Designing an antibody against a bacterial endonuclease

The site on this bacterial endonuclease poses a problem of mixed chemistry. Acidic and basic side chains lie among hydrophobic ones, across strands, helices and loops. An antibody Fv has to cover the greasy parts while giving the polar groups partners to replace the water it displaces.

Target sequence: MYFVYVIKSIKYLSRYIGSTDNVDKRVNEHNNGKCRYTKGRMPWTLIYKEEFNNRSEAMKRDKFLKSGQGRKYLDDKLK

Starting design: VH: EVQLVQSGAEVKKPGASVKVSCKASGYTFTPGLMHWVRQAPGQGLEWMGRISLQSGGANYAQKFQGRVTMTRDTSISTAYMELSRLRSDDTAVYYCARETFAYWGQGTLVTVSS VL: QSVLTQPPSVSEAPRQRVTISCSGSSSNIGEDSVHWYQQLPGKAPKLLIYYNNQRPAGVSDRFSGSKSGTSASLAISGLQSEDEADYYCAAYYKSLDAWVFGGGTKLTVL

In silico complex, binder last:
């Protein structure tokens, strides 16, 4: 299985969209400062996820959620 | 919110097949996975498999490989699980579930009488 | 013969604390997350804890989860009679591409 996830910075309220085969491990990596793009805004909390059969399906959705239409979808879904 | 409404209880003879439906209501049927889980009377939960609602690609637990078929019809927001060559130990409540089992249908009792 | 082993039953007095264990292996709990489900008599299971220790909205903070190595634990504090239910752990077994549920634990509030 593969996942698309959205994390939110508790302190800065910014969002980050990623994809992974292990959500818990990946969120821990973000919160242990292992990712350049996210370490400056720790800590992070998981606020949204979607599950897929494979990486290809997840990456297609990841690309959509990072688009303008995808950001609107997340804004509506997540408030 | 996601609501999952399943078809009604069924009584079957050994050797028959059963097809259980699971209709999703709410704003999103796709993308994602539908899981099927069964529970024999007085027993625990048993994962049967999953289907991608977008692609229709399914993955089955090894125990059910060759006897189970999972399908979906996106035009009516409905997933299906069909179990063939039924035997008495297939008597169980069958559940559909979504989002890593965060949402569950009400269950469908299938009784296989010998 | 569940891949994830839970005690068949646990019991404790009202207002006390109980823990329910879930023992797996390096191939499931050791490499992936544990989720917990409550099943009241005659009802479908309900998500209680996801990703080891997170509570969905509407779940009391009397419920907590933890994971260490190849084992996980569900803790219920301030036990109430409405906590009497069956409790299941679940984990993804990546090498089999399969979900596995624990055998279930019946909680009795004495």
């Amino acid at each position: 299985m593969y996942f698309v996830y959205v994390i939110k910075s508790i302190k800065y309220l910014s969002r980050y969209i990623g994809s992974t085969d292990n959500v818990d491990k990946r969120v821990n990596e973000h919160n242990n400062g292992k990712c350049r793009y996210t370490k400056g805004r720790m800590p992070w909390t998981l606020i949204y996820k979607e599950e897929f059969n494979n990486r290809s399906e997840a990456m297609k959705r990841d690309k959509f959620l990072k688009s303008g239409q995808g950001r609107k979808y997340l804004d509506d879904k997540l408030k | 919110e996601v609501q999952l409404v399943q078809s009604g209880a069924e009584v079957k003879k050994p050797g028959a097949s059963v097809k259980v439906s699971c209709k999703a209501s709410g704003y999103t049927f796709t993308p994602g996975l539908m899981h099927w889980v069964r529970q024999a009377p007085g027993q625990g939960l048993e994962w049967m498999g999953r289907i991608s609602l977008q692609s229709g690609g399914a993955n089955y637990a090894q125990k059910f490989q060759g006897r189970v078929t999972m399908t979906r019809d996106t035009s009516i927001s409905t997933a299906y699980m069909e179990l063939s060559r039924l035997r008495s130990d297939d008597t169980a409540v069958y559940y559909c579930a979504r989002e890593t089992f965060a949402y569950w249908g009400q269950g469908t009792l299938v009784t296989v009488s010998s | 013969q569940s891949v994830l082993t839970q005690p068949p039953s646990v019991s404790e007095a009202p207002r006390q604390r109980v823990t329910i264990s879930c023992s797996g292996s390096s191939s499931n709990i050791g490499e992936d997350s544990v989720h917990w489900y409550q099943q009241l008599p005659g009802k479908a299971p309900k998500l209680l804890i996801y990703y080891n220790n997170q509570r969905p909205a509407g779940v009391s903070d009397r419920f907590s989860g933890s994971k260490s190595g190849t084992s996980a634990s569900l803790a219920i504090s301030g036990l109430q009679s409405e906590d009497e239910a069956d409790y299941y752990c679940a984990a993804y077994y990546k090498s089999l591409d399969a979900w596995v549920f624990g055998g279930g634990t019946k909680l009795t509030v004495l």

Every structure and outcome here comes from computer prediction, with no experiment behind it. Antibody residues are marked HC (heavy chain) or LC (light chain) and numbered sequentially along each chain; unmarked residues are the target's. Each variant is built on, and compared with, the best design so far, called the incumbent.

1. What does changing LC lysine 94 to aspartate do? This CDR-L3 lysine forms a salt bridge with Asp21, in a target loop. Prediction: the edit is harmful, and the variant has no reliable placement on the target. The likely cause is that an attraction gives way to two acids facing each other.

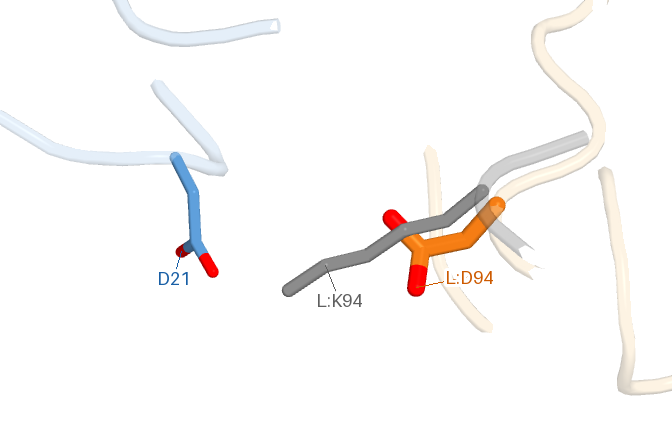
LC lysine 94 to aspartate, overlaid on the incumbent's pose near Asp21, with the old side chain gray, the new one orange and the target blue. In every panel, a dashed line is a polar contact in that particular model; the discussion ignores those that don't recur across predictions.

2. How about HC proline 31 to tyrosine, with LC tyrosine 51 to glycine? The CDR-H1 proline rests against Phe52 and Arg61, the CDR-L2 tyrosine against Val23, Leu46 and Lys49. Prediction: the pair is harmful, leaving the binding mode uncertain. Glycine strips away a contact surface and tyrosine may crowd the proline's spot, but their effects cannot be separated.

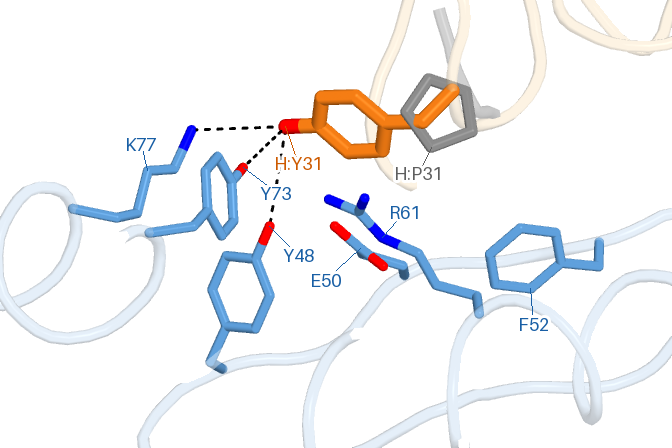
HC proline 31 to tyrosine, with target residues including Phe52 and Arg61.

3. What follows from HC threonine 100 to glutamine, with LC asparagine 52 to tryptophan? The CDR-H3 threonine hydrogen-bonds to Glu51 through both backbone and side chain; the CDR-L2 asparagine bonds to Asp24. Prediction: together they are helpful, and both enter the incumbent. HC Gln100 keeps the backbone bond and lies along Lys49 and Glu51, while LC Trp52 still bonds to Asp24. Larger side chains may cover more surface while preserving polar links, though neither edit can be credited alone.

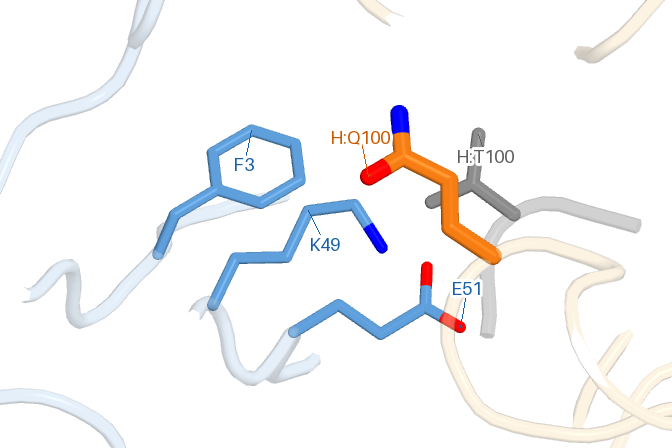
HC threonine 100 to glutamine, with Phe3, Lys49 and Glu51.

4. What about HC leucine 33 to isoleucine, plus HC arginine 50 to glutamine? The CDR-H1 leucine lies against Glu51 and Phe52. The CDR-H2 arginine contacts Met1 and hydrogen-bonds to Asn53. Prediction: this combination is very harmful, and no dependable complex emerges. Altered branching could spoil the leucine's fit, or glutamine could fall short of the arginine's partners.

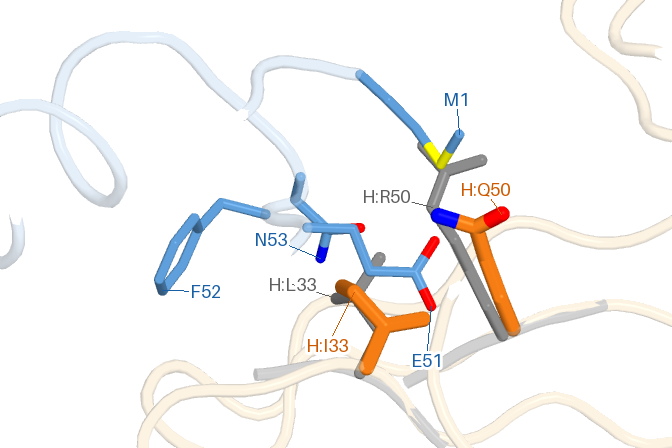
HC leucine 33 to isoleucine and HC arginine 50 to glutamine, overlaid on the incumbent's pose near Met1, Glu51, Phe52 and Asn53.

5. How does LC lysine 94 to histidine fare? The lysine still pairs with Asp21. Prediction: the swap is strongly harmful, with no trustworthy docking. Histidine is shorter and mostly neutral, so this result and the aspartate one both suggest a need for a positive charge that reaches Asp21.

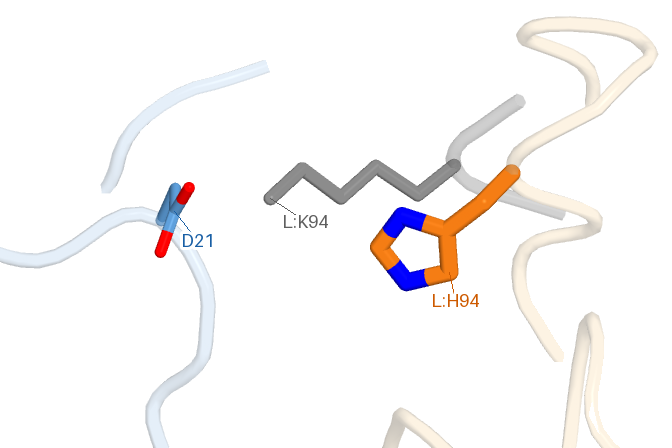
LC lysine 94 to histidine, overlaid on the incumbent's pose near Asp21.

6. What happens with HC asparagine 59 to isoleucine? This CDR-H2 residue only grazes Asn53. Prediction: the change is very harmful, and the antibody's position becomes unclear. So faint a contact hardly explains it, though a branched hydrocarbon may suit this polar spot poorly.

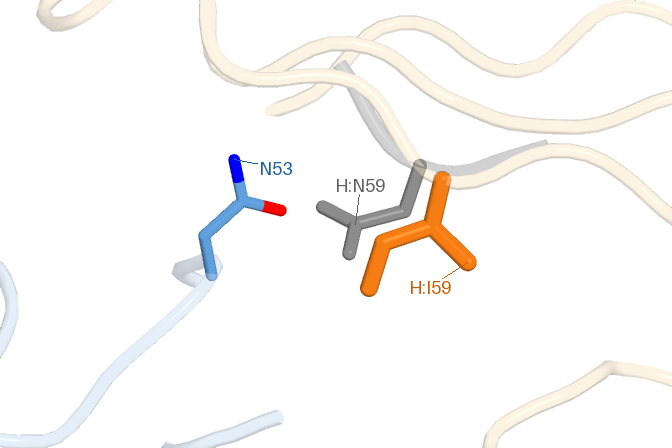
HC asparagine 59 to isoleucine, overlaid on the incumbent's pose near Asn53.

7. And LC aspartate 97 to isoleucine? The CDR-L3 aspartate brushes Met1. Prediction: isoleucine is severely harmful, yielding no credible complex. The contacts leave the reason open; the aspartate might support its own loop or complement the target's amino terminus.

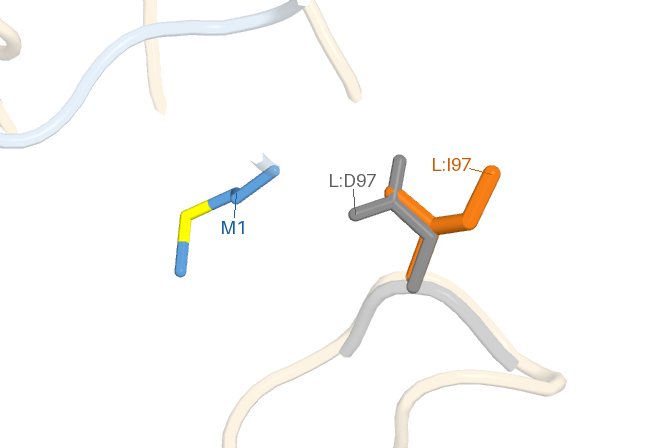
LC aspartate 97 to isoleucine, overlaid on the incumbent's pose near Met1.

8. What comes of HC threonine 30 to alanine, with HC glutamine 100 to aspartate? The CDR-H1 threonine has no consistent target contact. The glutamine lies along Lys49 and Glu51, bonding to the latter through its backbone. Prediction: the pair is very harmful, and the docking is unresolved. A short acid beside Glu51 is a plausible culprit, but the alanine may contribute.

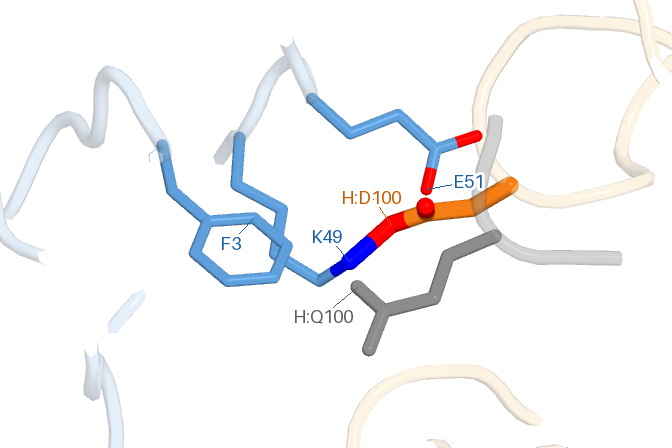
HC glutamine 100 to aspartate, with Phe3, Lys49 and Glu51.

9. How do HC threonine 30 to valine and HC leucine 33 to glutamine fare together? The threonine has no regular partner, while the leucine meets Glu51 and Phe52. Prediction: they are strongly harmful, with no settled arrangement on the target. A polar amide may replace leucine poorly against Phe52, although the valine's role is unknown.

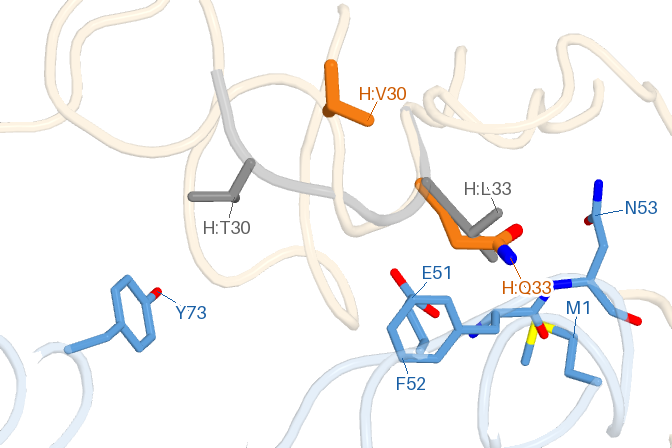
HC leucine 33 to glutamine and HC threonine 30 to valine, overlaid on the incumbent's pose near Glu51, Phe52, Asn53 and Tyr73.

10. What is the effect of LC glutamine 54 to lysine? This CDR-L2 glutamine skims Thr45 and Leu46. Prediction: the edit is harmless but brings no clear gain, so it is not kept. The lysine leans on Leu46 and HC Gln100 gains contact with Phe3, while HC Glu99 loses its salt bridge to Lys77. These shifts may roughly cancel.

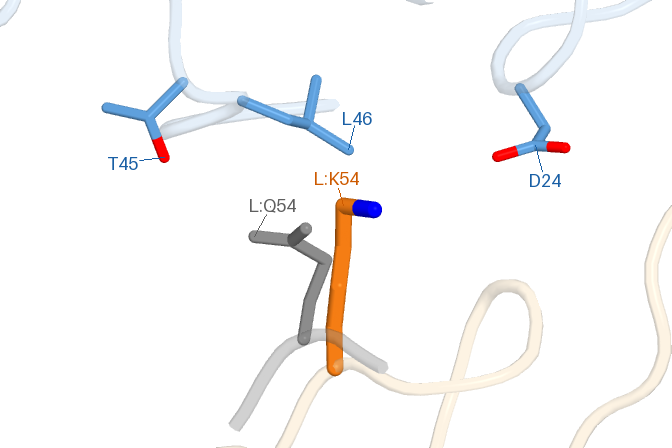
LC glutamine 54 to lysine, with Asp24, Thr45 and Leu46.

11. What about HC proline 31 to tryptophan, with HC serine 55 to arginine? The proline touches Phe52 and Arg61, and the CDR-H2 serine hydrogen-bonds to the target's helical Glu57. Prediction: the combination is very harmful, and the complex cannot be modelled with confidence. Both replacements are much bulkier, so either could crowd the interface.

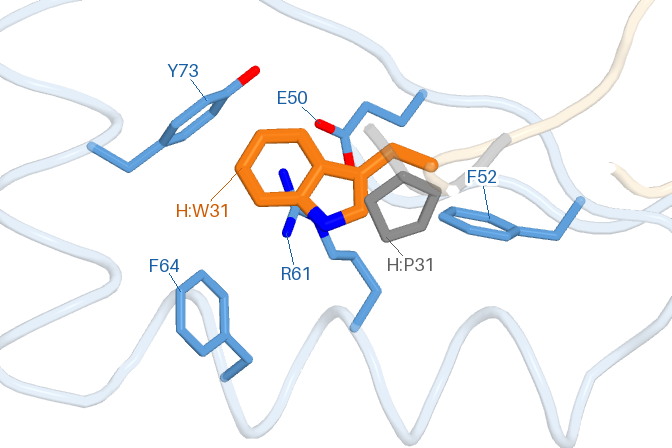
HC proline 31 to tryptophan, overlaid on the incumbent's pose near Phe52, Arg61, Phe64 and Tyr73.

12. What does LC tyrosine 51 to tryptophan do? The tyrosine now contacts Val23, Asp24, Leu46 and Lys49. Prediction: tryptophan is harmful. It keeps Val23, Leu46 and Lys49 but loses Asp24, as does the neighboring LC Trp52, whose hydrogen bond disappears. The larger ring probably disturbs the loop's fit.

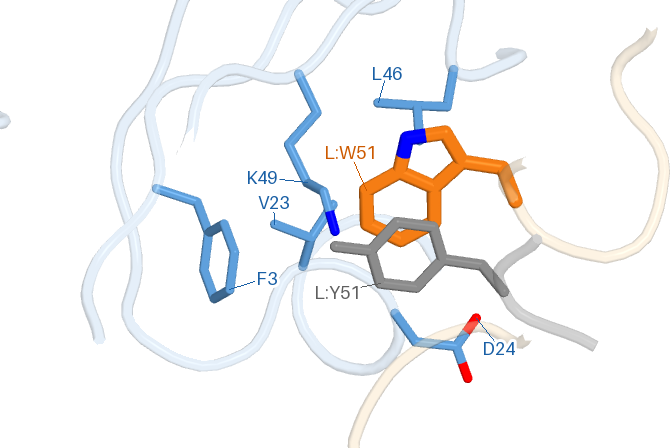
LC tyrosine 51 to tryptophan, with Val23, Asp24, Leu46 and Lys49.

13. How does HC serine 52 to arginine turn out? This CDR-H2 serine also hydrogen-bonds to the target's Glu57. Prediction: the edit is severely harmful, with no convincing bound structure. Arginine complements the charge but is probably too long for a space that a hydroxyl already bridges.

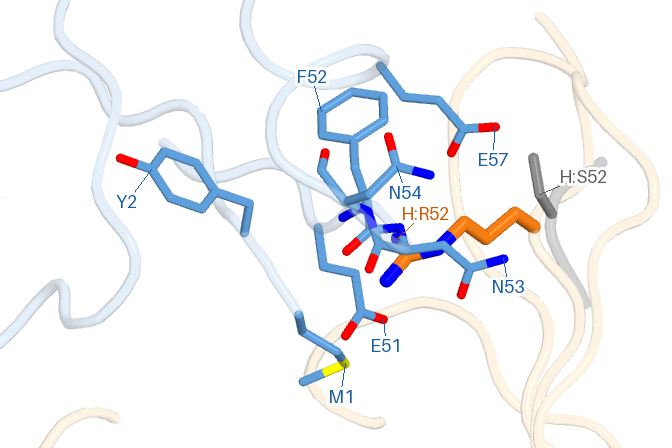
HC serine 52 to arginine, overlaid on the incumbent's pose near the target's Asn53, Asn54 and Glu57.

14. And LC tyrosine 50 to tryptophan? This framework residue sits against Leu46 and Lys49. Prediction: the substitution is very harmful. Tryptophan retains Lys49 but loses Leu46, suggesting that the wider ring cannot settle against the strand as tyrosine does.

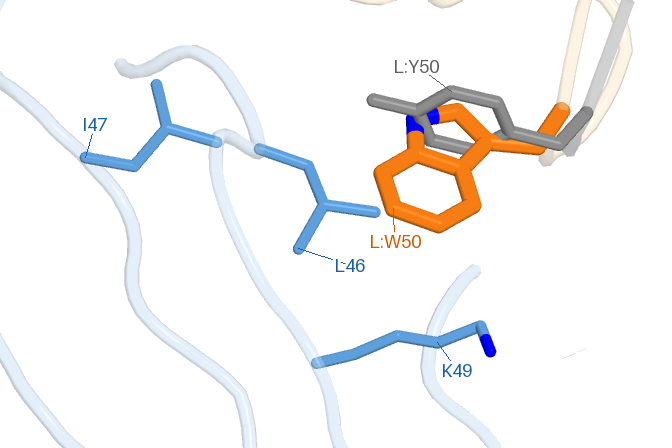
LC tyrosine 50 to tryptophan, with Leu46, Ile47 and Lys49.

15. What happens with HC leucine 33 to arginine? The leucine contacts Glu51 and Phe52. Prediction: arginine is strongly harmful, leaving the antibody without a well-defined position. Despite the nearby acid, this spot appears to want leucine's particular shape and greasiness, which would also fit the isoleucine and glutamine variants.

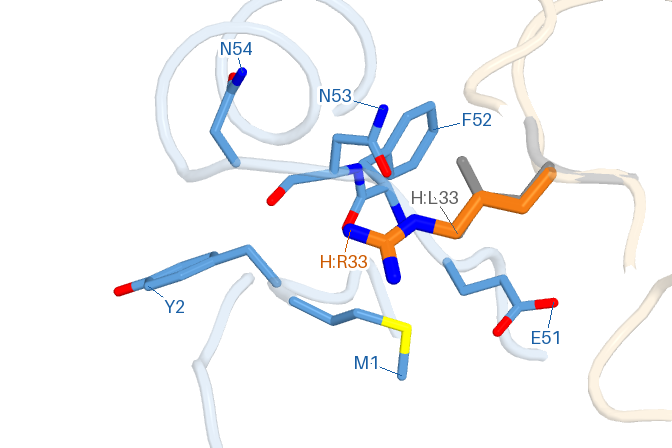
HC leucine 33 to arginine, overlaid on the incumbent's pose near Met1, Glu51, Phe52 and Asn53.

16. What follows from HC glycine 57 to glutamate? The CDR-H2 glycine hydrogen-bonds to Asn53 through its backbone. Prediction: the edit is helpful and joins the incumbent. The backbone bond persists and no new contact appears, so the gain is not directly explained. Replacing glycine may steady the loop.

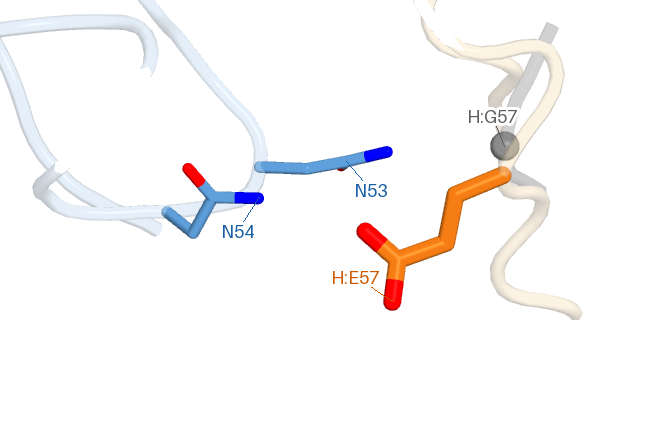
HC glycine 57 to glutamate, with Asn53 and Asn54.

17. How about HC glutamate 99 to proline? This CDR-H3 glutamate forms a salt bridge with Lys77. Prediction: proline is very harmful. The bridge goes and proline merely brushes Glu51. HC Gln100 loses its contacts with Lys49, and HC Glu57 ends up near the target's like-charged Glu57. Since variant 10 tolerates losing the bridge, a distorted loop is probably part of the cost.

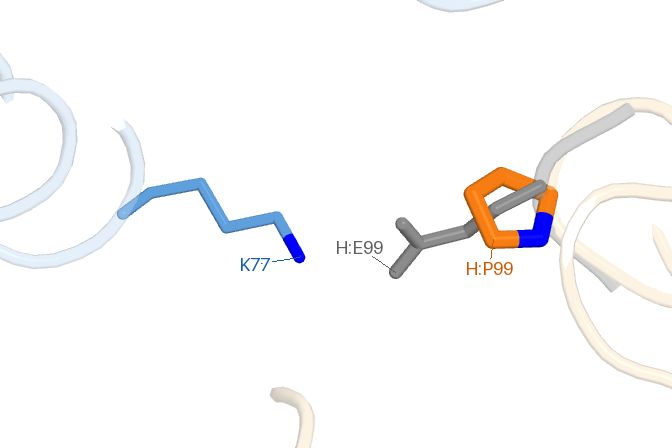
HC glutamate 99 to proline, with Lys77.

18. What does LC tyrosine 51 to phenylalanine do? In the current incumbent, the tyrosine lies along Leu46, Ile47, Tyr48 and Lys49, hydrogen-bonding to the Lys49 backbone. Prediction: the edit is helpful and is kept. Phenylalanine gives up the bond but holds the same strand residues, and LC Lys94 gains close contact with Asp21. Given the glycine and tryptophan variants, a single ring seems to fit best, and the hydroxyl may not repay the cost of leaving water.

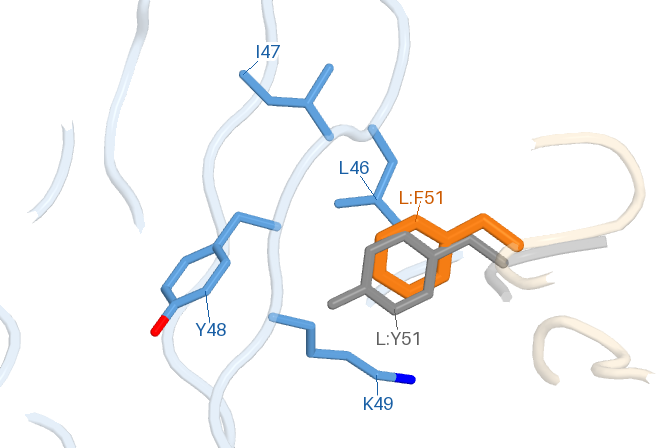
LC tyrosine 51 to phenylalanine, with Leu46, Ile47, Tyr48 and Lys49.

Variant 18 is the best design overall, carrying HC Glu57, HC Gln100, LC Phe51 and LC Trp52. It is predicted to be far better than the start, with a confidently modelled interface.

Final design: VH: EVQLVQSGAEVKKPGASVKVSCKASGYTFTPGLMHWVRQAPGQGLEWMGRISLQSGEANYAQKFQGRVTMTRDTSISTAYMELSRLRSDDTAVYYCAREQFAYWGQGTLVTVSS VL: QSVLTQPPSVSEAPRQRVTISCSGSSSNIGEDSVHWYQQLPGKAPKLLIYFWNQRPAGVSDRFSGSKSGTSASLAISGLQSEDEADYYCAAYYKSLDAWVFGGGTKLTVL

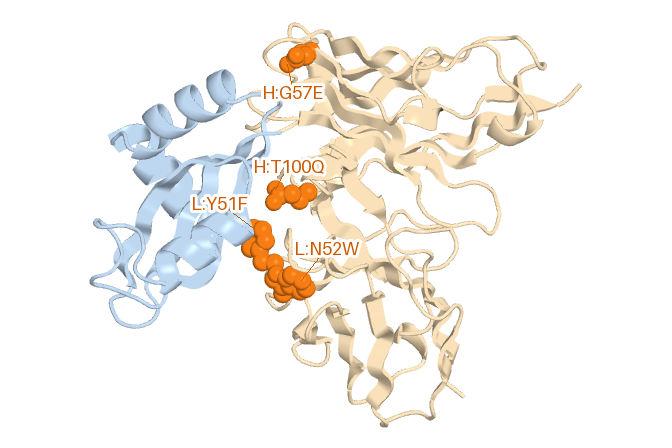
The final complex, with the target pale blue, the antibody pale orange and the changed side chains as orange spheres.

What does this target want? Along the strand from Leu46 to Phe52, the predictions favor closely fitted side chains: tyrosine at LC 50, phenylalanine at LC 51 and leucine at HC 33. They also favor HC Gln100 beside Lys49 and Glu51 together with LC Trp52 at Asp24, a gain seen only as a pair.

Around that strand, they favor matched polar partners: LC Lys94 for Asp21, HC Glu99 for Lys77, and small hydroxyls at HC 52 and 55 for the target's Glu57. HC Arg50, HC Asn59 and HC Glu57 meet Asn53, with the glutamate also bonding to Asn54 in the final model.

The predictions argue against tryptophan at LC 50 or 51, arginine at HC 33 or 52, proline at HC 99 and removing the positive charge at LC 94. Even lightly touching polar residues, HC Asn59 and LC Asp97, are predicted to be poor places for a branched hydrophobic side chain.